Biochemist: Which surface of the target does the binder cover?

Structural biologist: A stretch of helices and adjoining loops on an AcrR family DNA-binding transcriptional regulator from Micromonosporaceae. It mixes aromatic and aliphatic patches with charged side chains. Every structure and outcome we discuss is computed, not measured.

Biochemist: Here are the sequences.

Target: MSRSTENQTPGFTTREVTTEPMSAESDWREYGPLEFPRILDAALQAFYEHGYHGTTTRDLARRSGLSVPGVYHYYPSKQDILFDLMTVIIDELLVRSRQALATASADPRSQFDALVESLLRFHMYRRTGAMVSTAELRSLEPDNRARYVAKRDEQQRMLDGVILDGVRDGVFATAYPKDASRAIASLCVGVASWYRPDGTLPVDALLDRYLTIARSIVGISGETASGRSR

Starting binder: MSRSGFDEEEARSLIRRLIRLIDESGIADIRDMKWYKRRLRFMLSQPLSEETIRTIILLAKHILPEVKNPEVREQLEEVIRRLEEAARR

The two are predicted to dock like this:
Amino acid sequence: MSRSTENQTPGFTTREVTTEPMSAESDWREYGPLEFPRILDAALQAFYEHGYHGTTTRDLARRSGLSVPGVYHYYPSKQDILFDLMTVIIDELLVRSRQALATASADPRSQFDALVESLLRFHMYRRTGAMVSTAELRSLEPDNRARYVAKRDEQQRMLDGVILDGVRDGVFATAYPKDASRAIASLCVGVASWYRPDGTLPVDALLDRYLTIARSIVGISGETASGRSR
Amino acid sequence: MSRSGFDEEEARSLIRRLIRLIDESGIADIRDMKWYKRRLRFMLSQPLSEETIRTIILLAKHILPEVKNPEVREQLEEVIRRLEEAARR
């Protein structure tokens, strides 16, 4: 079991092959605590609490347990810290989205459900990072902003593609697939602003409700997906 | 075909060597180093771009001050230098 991290005899052949690996392919739904380096963890909290412009490098040094020169050894500027933080956050979103699509059945309905669930879970379990990313996009300098936006566009193209495939195959009935895609993305992003873990609804109930709404937006055809209905 | 300024095969080889140097350094179990190593593995599993190489160089520079073994540190510095050269091609 994972708790079997008992010490092995020193110098002995380490043929411990019975250590159960964490599941490599099922992790897109599973959220553990963030394990950011001290500087990025400090930045996440400080930017969330006071904003990018309201946070100083001295404050980041204090929060991370580094001297100001120590912070500058790792990052030449506060802008570099913000950009790296936002990059790490969106890269996790992209990884989880790709894993959701890769493990779901290939049909458009299954791809849609998995991708929308992945987006919803991300904005529930990574809400602080999602909120900082939304709030501080305008704080990125033009080159960094363009690089970040390219990753946002990659995420959007995943959702666009799934919805367009579903319309092509007669699974989704929406007349406005790109607008439906943007509406669903906005709905998922918005969860970060109001979701609270100690709220009255369990995560699974919120997911079911929001997936139902998303399916309504794309107009899921009510039959066997063979296209003989309607 | 656009020259992206790097040799992808060489860059991937250097990144693998970077990960091995972290393991050999004895620092891999330190909180921040575990995260940096996971991030490097993630980046190796993705398409490489000039931006990705520059990010890897930044991460390697985060690791460098934590490496106390002078032999490993020198090797790490050499890998960083070669990655910088690869990013320019």
């Amino acid at each position: 079991m994972s708790r079997s991290t008992e010490n092995q005899t020193p110098g002995f052949t380490t043929r411990e092959v019975t250590t159960e690996p964490m599941s490599a392919e099922s992790d897109w739904r599973e959220y553990g605590p963030l394990e950011f380096p001290r500087i990025l963890d400090a930045a996440l909290q400080a930017f969330y609490e006071h904003g990018y412009h309201g946070t100083t490098t001295r404050d980041l040094a204090r929060r991370s347990g580094l001297s100001v020169p120590g912070v500058y050894h790792y990052y030449p500027s506060k802008q570099d810290i913000l950009f790296d933080l936002m990059t790490v956050i969106i890269d996790e979103l992209l990884v989880r989205s790709r894993q959701a699509l890769a493990t779901a059945s290939a049909d458009p309905r299954s791809q849609f459900d998995a991708l929308v669930e992945s987006l919803l879970r991300f904005h529930m379990y990574r809400r602080t990072g999602a909120m900082v990313s939304t709030a501080e996009l305008r704080s990125l300098e033009p080159d960094n902003r363009a690089r970040y936006v390219a990753k946002r566009d990659e995420q959007q193209r995943m959702l666009d593609g799934v919805i367009l495939d579903g319309v092509r195959d007669g699974v989704f009935a929406t007349a406005y697939p790109k607008d439906a895609s943007r509406a669903i993305a906005s709905l998922c992003v918005g969860v970060a602003s109001w979701y609270r873990p100690d709220g009255t609804l369990p995560v699974d109930a919120l997911l079911d409700r929001y997936l139902t709404i998303a399916r309504s937006i794309v107009g899921i055809s009510g039959e066997t997906a063979s296209g003989r209905s309607r | 075909m656009s020259r992206s300024g790097f040799d992808e095969e060489e860059a991937r080889s250097l990144i693998r060597r970077l990960i091995r140097l972290i393991d050999e350094s004895g620092i891999a179990d330190i909180r921040d180093m575990k995260w940096y190593k996971r991030r490097l593995r993630f980046m190796l599993s993705q398409p490489l771009s000039e931006e990705t190489i520059r990010t890897i160089i930044l991460l390697a520079k985060h690791i460098l001050p934590e490496v106390k073994n002078p032999e490993v540190r020198e090797q790490l510095e050499e890998v960083i230098r070669r990655l910088e050269e690869a990013a320019r091609r």

What does R39E/Q46V do?

Structural biologist: Computed binding goes down sharply. The binder's Arg39, on helix 2, forms a salt bridge with target Asp84 and lies against Val88, while its loop residue Gln46 hydrogen-bonds to target Arg98. The variant cannot be placed reliably, so its contacts are unknown. Glutamate would plausibly repel Asp84, and valine's side chain cannot hydrogen-bond. The starting binder remains the working design.

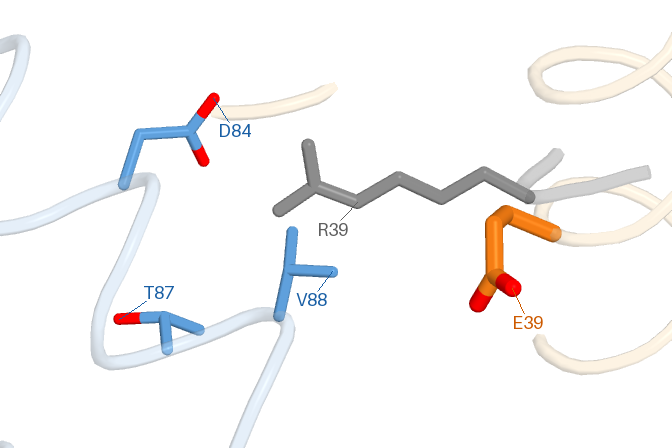
R39E overlaid on the earlier pose near target Asp84, Thr87 and Val88, with the old side chain gray, the new one orange and target residues blue. In every panel, a dashed line is a polar contact in that particular model; a bond that most other predictions lack is treated as absent in the text.

Biochemist: And P65I?

Structural biologist: Predicted affinity increases greatly. Pro65, on binder helix 3, touches target His73, whereas isoleucine reaches both His73 and Tyr74. The larger nonpolar side chain probably covers these rings better, and removing proline may also steady the helix. This becomes the working design.

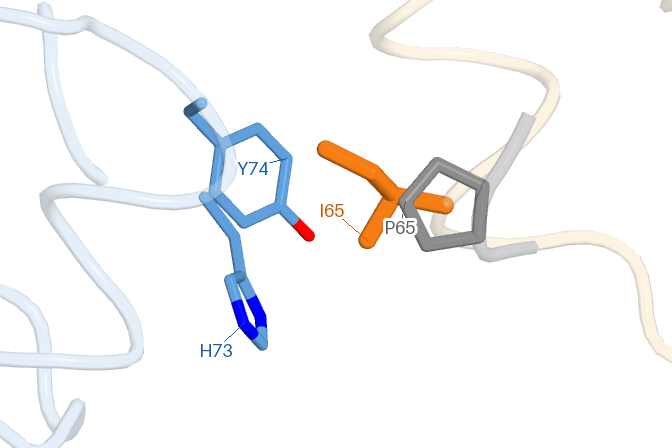
P65I beside target His73 and Tyr74.

Biochemist: What about Y36F/I65L?

Structural biologist: Predicted binding is much weaker, so we keep neither. On helix 2, Phe36 retains the tyrosine's contact with target Pro37 and adds Tyr74, but Leu65 touches only His73. The binder shifts, and its His62 and Glu66 lose their hydrogen bonds to target Tyr74. Isoleucine's branching may fit better here, though the missing hydroxyl at 36 could also matter.

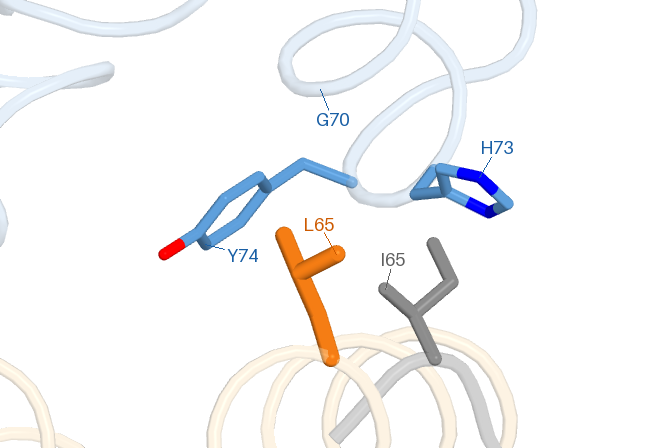
I65L near target Gly70, His73 and Tyr74.

Biochemist: How does W35F/A86L fare?

Structural biologist: Computed binding goes up, and both changes enter the working design. Trp35, on binder helix 2, rests against target Glu35, Phe36, Pro37 and Val88. Phenylalanine keeps the last three and trades Glu35 for Leu34, which may suit a nonpolar ring. Position 86, on helix 4, has no lasting target contact either way, but its contribution cannot be separated out.

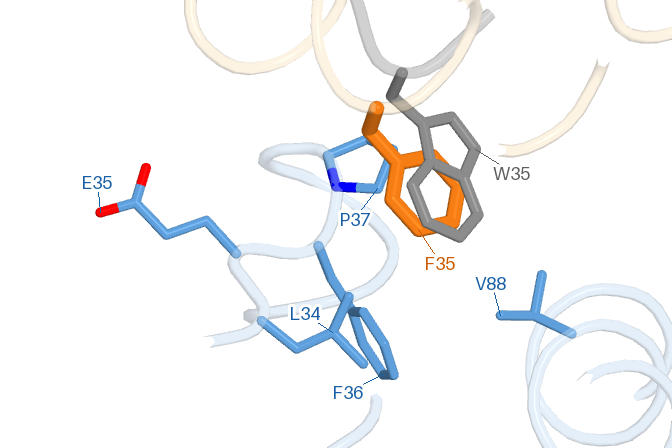
W35F among target Leu34, Glu35, Phe36, Pro37 and Val88.

Biochemist: What happens with R3S?

Structural biologist: It is predicted to be harmless, with no gain. Neither residue engages the target from this loop near the binder's N-terminus. Arg3 stays.

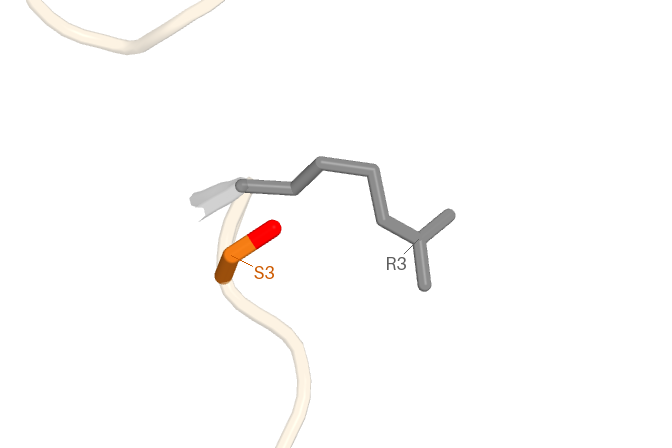
R3S, with no target residue close enough to draw.

Biochemist: And R38K/R39M, on helix 2?

Structural biologist: That design is far less likely to bind, by the model. The binder's Arg38 only grazes target Pro33 and Leu34, and lysine makes no persistent contact. Met39 loses both the Asp84 salt bridge and the Val88 contact. The binder also moves, breaking the hydrogen bond from its Gln46 to target Arg98. I suspect the lost charge at 39, although the changes come together. Both arginines stay.

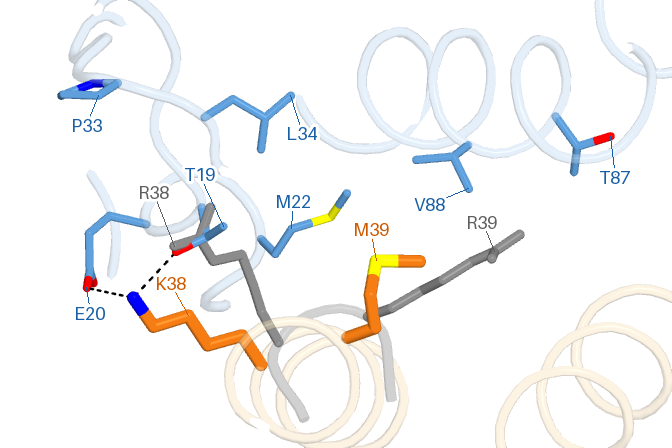
R38K/R39M with target residues including Pro33, Leu34, Thr87 and Val88.

Biochemist: What comes of Q46Y/H62W?

Structural biologist: Predicted affinity decreases, and the working design stands. Tyr46 still lies against target Val95 and Arg98 but lacks glutamine's hydrogen bond. On helix 3, Trp62 preserves histidine's contacts with target Tyr74 and Tyr75, including the hydrogen bond to the Tyr74 backbone. The pose shifts, perhaps to accommodate the larger rings, but the contacts don't single out a cause.

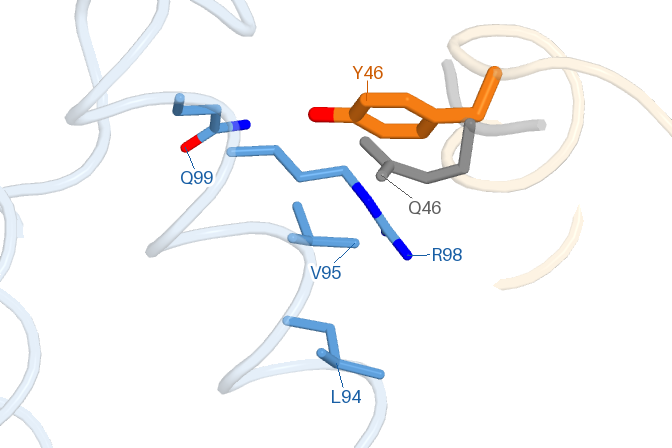
Q46Y near target Leu94, Val95, Arg98 and Gln99.

Biochemist: How about L58F/E66M, on helix 3?

Structural biologist: The pair is predicted to be harmful and is dropped. Phe58 adds target Tyr75 to leucine's contact with Asp84. Met66 merely leans on target Tyr74, whereas glutamate hydrogen-bonds to it and forms a salt bridge with target Arg38. Losing those polar interactions may outweigh the extra packing.

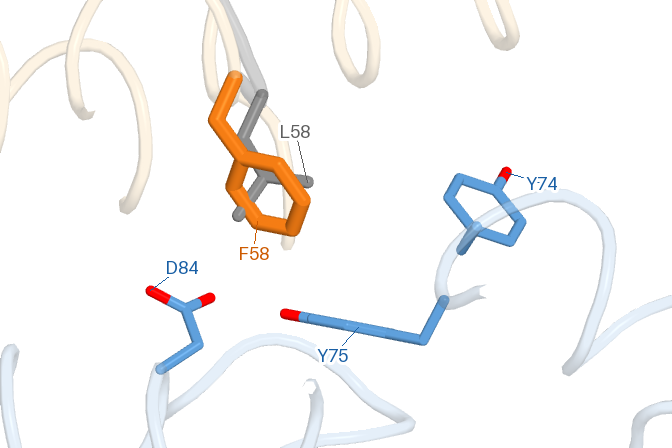
L58F beside target Tyr74, Tyr75 and Asp84.

Biochemist: What does R31K/L58P do?

Structural biologist: Computed binding is about the same. On helix 2, Lys31 keeps arginine's salt bridge with target Asp41 and touches Glu35, but gives up a hydrogen bond to the Phe36 backbone. Pro58 loses leucine's contact with target Asp84. Those lost contacts seem dispensable, though proline is usually risky in a helix. Neither change is adopted.

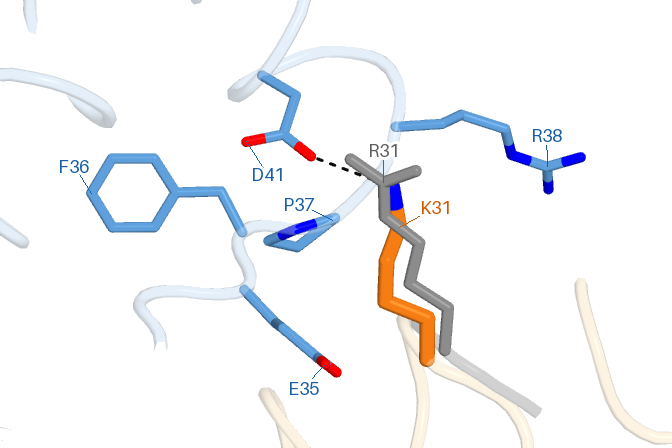
R31K near target Glu35, Phe36, Pro37, Arg38 and Asp41.

Biochemist: And S2N?

Structural biologist: Predicted affinity hardly moves, so Ser2 stays. This loop position has no stable target contact with either residue. The pose does shift, bringing binder Leu58 against target Tyr75, with no evident benefit.

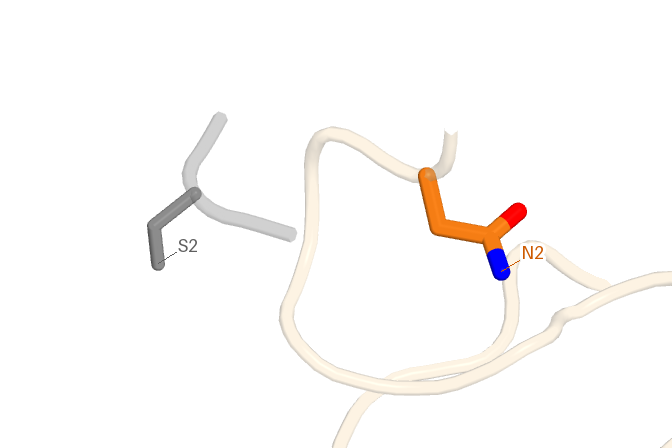
S2N, with the old binder overlaid on the new pose and no target residue near enough to draw.

Biochemist: Where does F42M/E66D take us?

Structural biologist: Predicted binding is stronger, and this becomes the working design. On helix 2, Phe42 contacts target Val95, while flexible methionine reaches Glu92 as well. Asp66 gives up the salt bridge with target Arg38 but keeps the hydrogen bond to Tyr74 and also settles against that residue. A closer fit at either site could account for the gain.

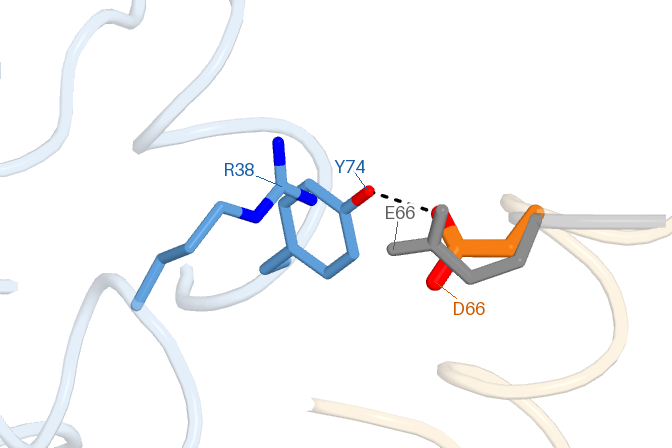
E66D beside target Arg38 and Tyr74.

Biochemist: What about D29L/R39K?

Structural biologist: Computed binding goes down, so both are set aside. Binder loop position 29 makes no regular target contact before or after. Lys39 pairs with target Asp91, abandoning Asp84 and Val88. That suggests positive charge alone is insufficient, and that arginine's reach and broad guanidinium group matter.

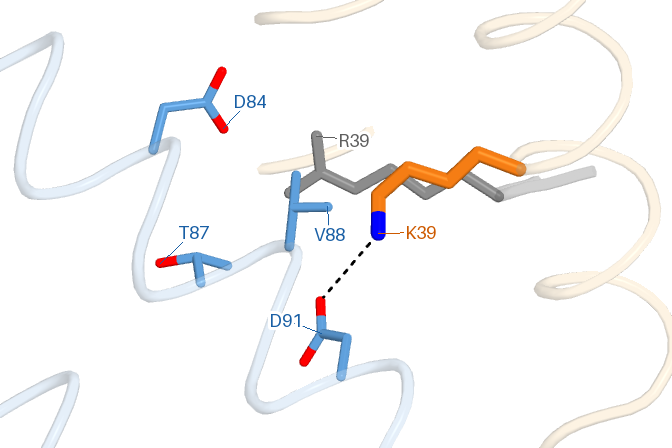
R39K near target Asp84, Thr87, Val88 and Asp91.

Biochemist: And Y36Q/R39L?

Structural biologist: Predicted affinity decreases steeply, and the working design is unchanged. No trustworthy pose emerges. The changes remove the binder's ring that rests on target Pro37 and the charge that pairs with Asp84, and either loss could be responsible.

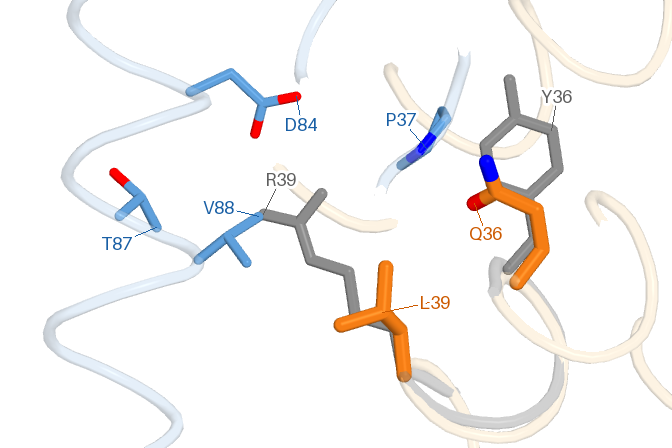
Y36Q/R39L overlaid on the earlier pose near target Pro37, Asp84, Thr87 and Val88.

Biochemist: What does D66N do?

Structural biologist: The design is about as likely to bind, by the model. Asparagine packs less against target Tyr74 but keeps the hydrogen bond, which suggests that this bond matters more than the negative charge. We keep Asp66.

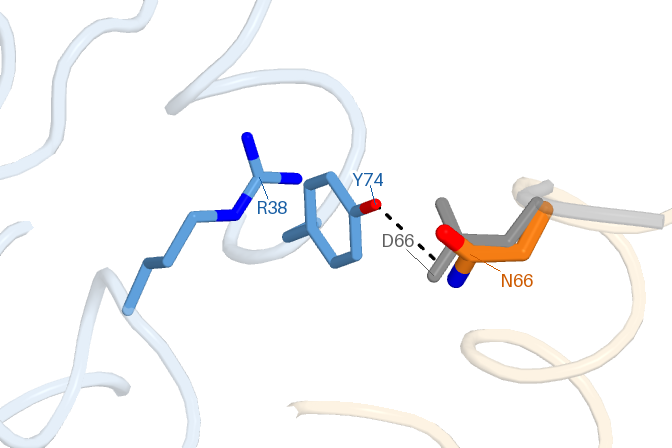
D66N beside target Arg38 and Tyr74.

Biochemist: How does R31I turn out?

Structural biologist: It is predicted to be harmless, though no better. Isoleucine touches target Glu35 and loses both the Asp41 salt bridge and the hydrogen bond to the Phe36 backbone. Meanwhile, binder Asp66 gains a salt bridge with target Arg38, which may compensate. Arg31 stays but appears replaceable.

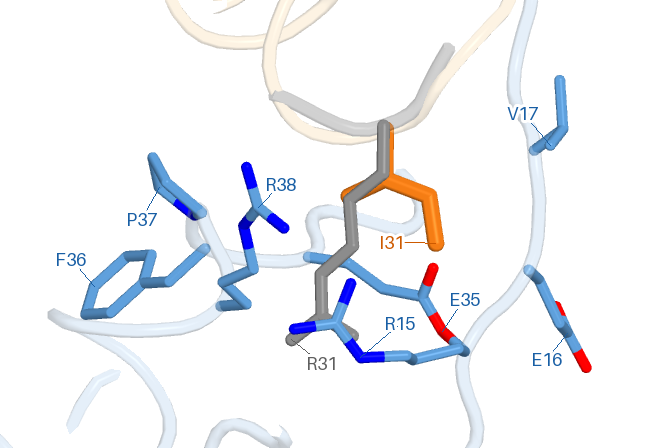
R31I with target residues including Glu35, Phe36, Pro37 and Arg38.

Biochemist: And D29H/Q46I?

Structural biologist: Predicted binding is essentially unchanged, and neither is kept. His29, like aspartate, has no sustained target contact. Ile46 sits against target Val95 and Arg98 without glutamine's hydrogen bond, so that bond looks optional, perhaps because packing can replace it.

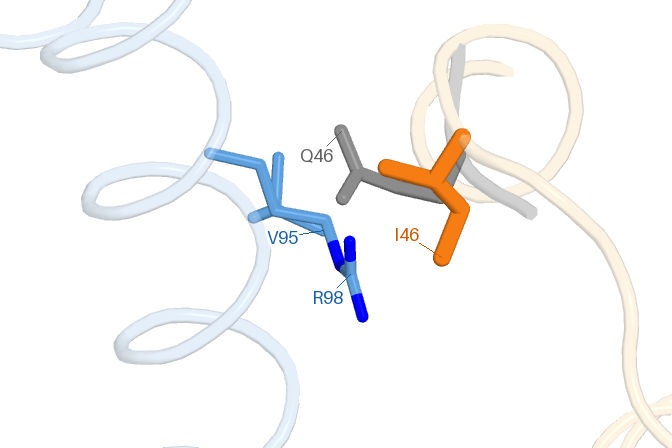
Q46I beside target Val95 and Arg98, with the old binder overlaid on the new pose.

Biochemist: Which design is best overall?

Structural biologist: The one carrying W35F/F42M/P65I/E66D/A86L. Its predicted binding is much stronger than the starting binder's, and its interface is modelled with confidence.

Final binder: MSRSGFDEEEARSLIRRLIRLIDESGIADIRDMKFYKRRLRMMLSQPLSEETIRTIILLAKHILIDVKNPEVREQLEEVIRRLEELARR

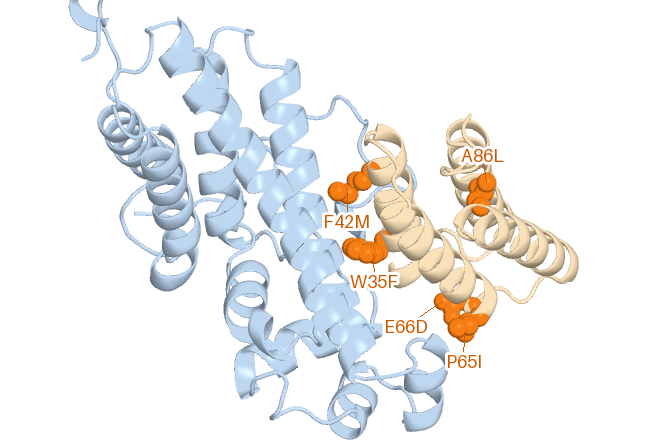
The whole final complex, with the target pale blue, the binder pale orange and side chains that differ from the start as orange spheres.

Biochemist: So what does this target want from a binder?

Structural biologist: The predictions favor two gripping helices. Helix 2 carries Arg39 against target Asp84 and Val88, Phe35 against the Leu34 to Pro37 loop, Tyr36 on Pro37, and Met42 by Glu92 and Val95. The binder's Asp32 pairs with target Arg38 but is never varied. Helix 3 surrounds target His73, Tyr74 and Tyr75 with His62, Ile65 and a short hydrogen-bonding residue at 66, either aspartate or asparagine. Ile65 is the only gain traced to a single change.

Binder positions 2, 3, 29 and 31 look tolerant, and 46 accepts isoleucine. The predictions argue most consistently against replacing Arg39, even with lysine, although every such design carries a second change. With the same caveat, they discourage losing Tyr36, leucine at 65, methionine at 66, and bulkier rings at 46 and 62.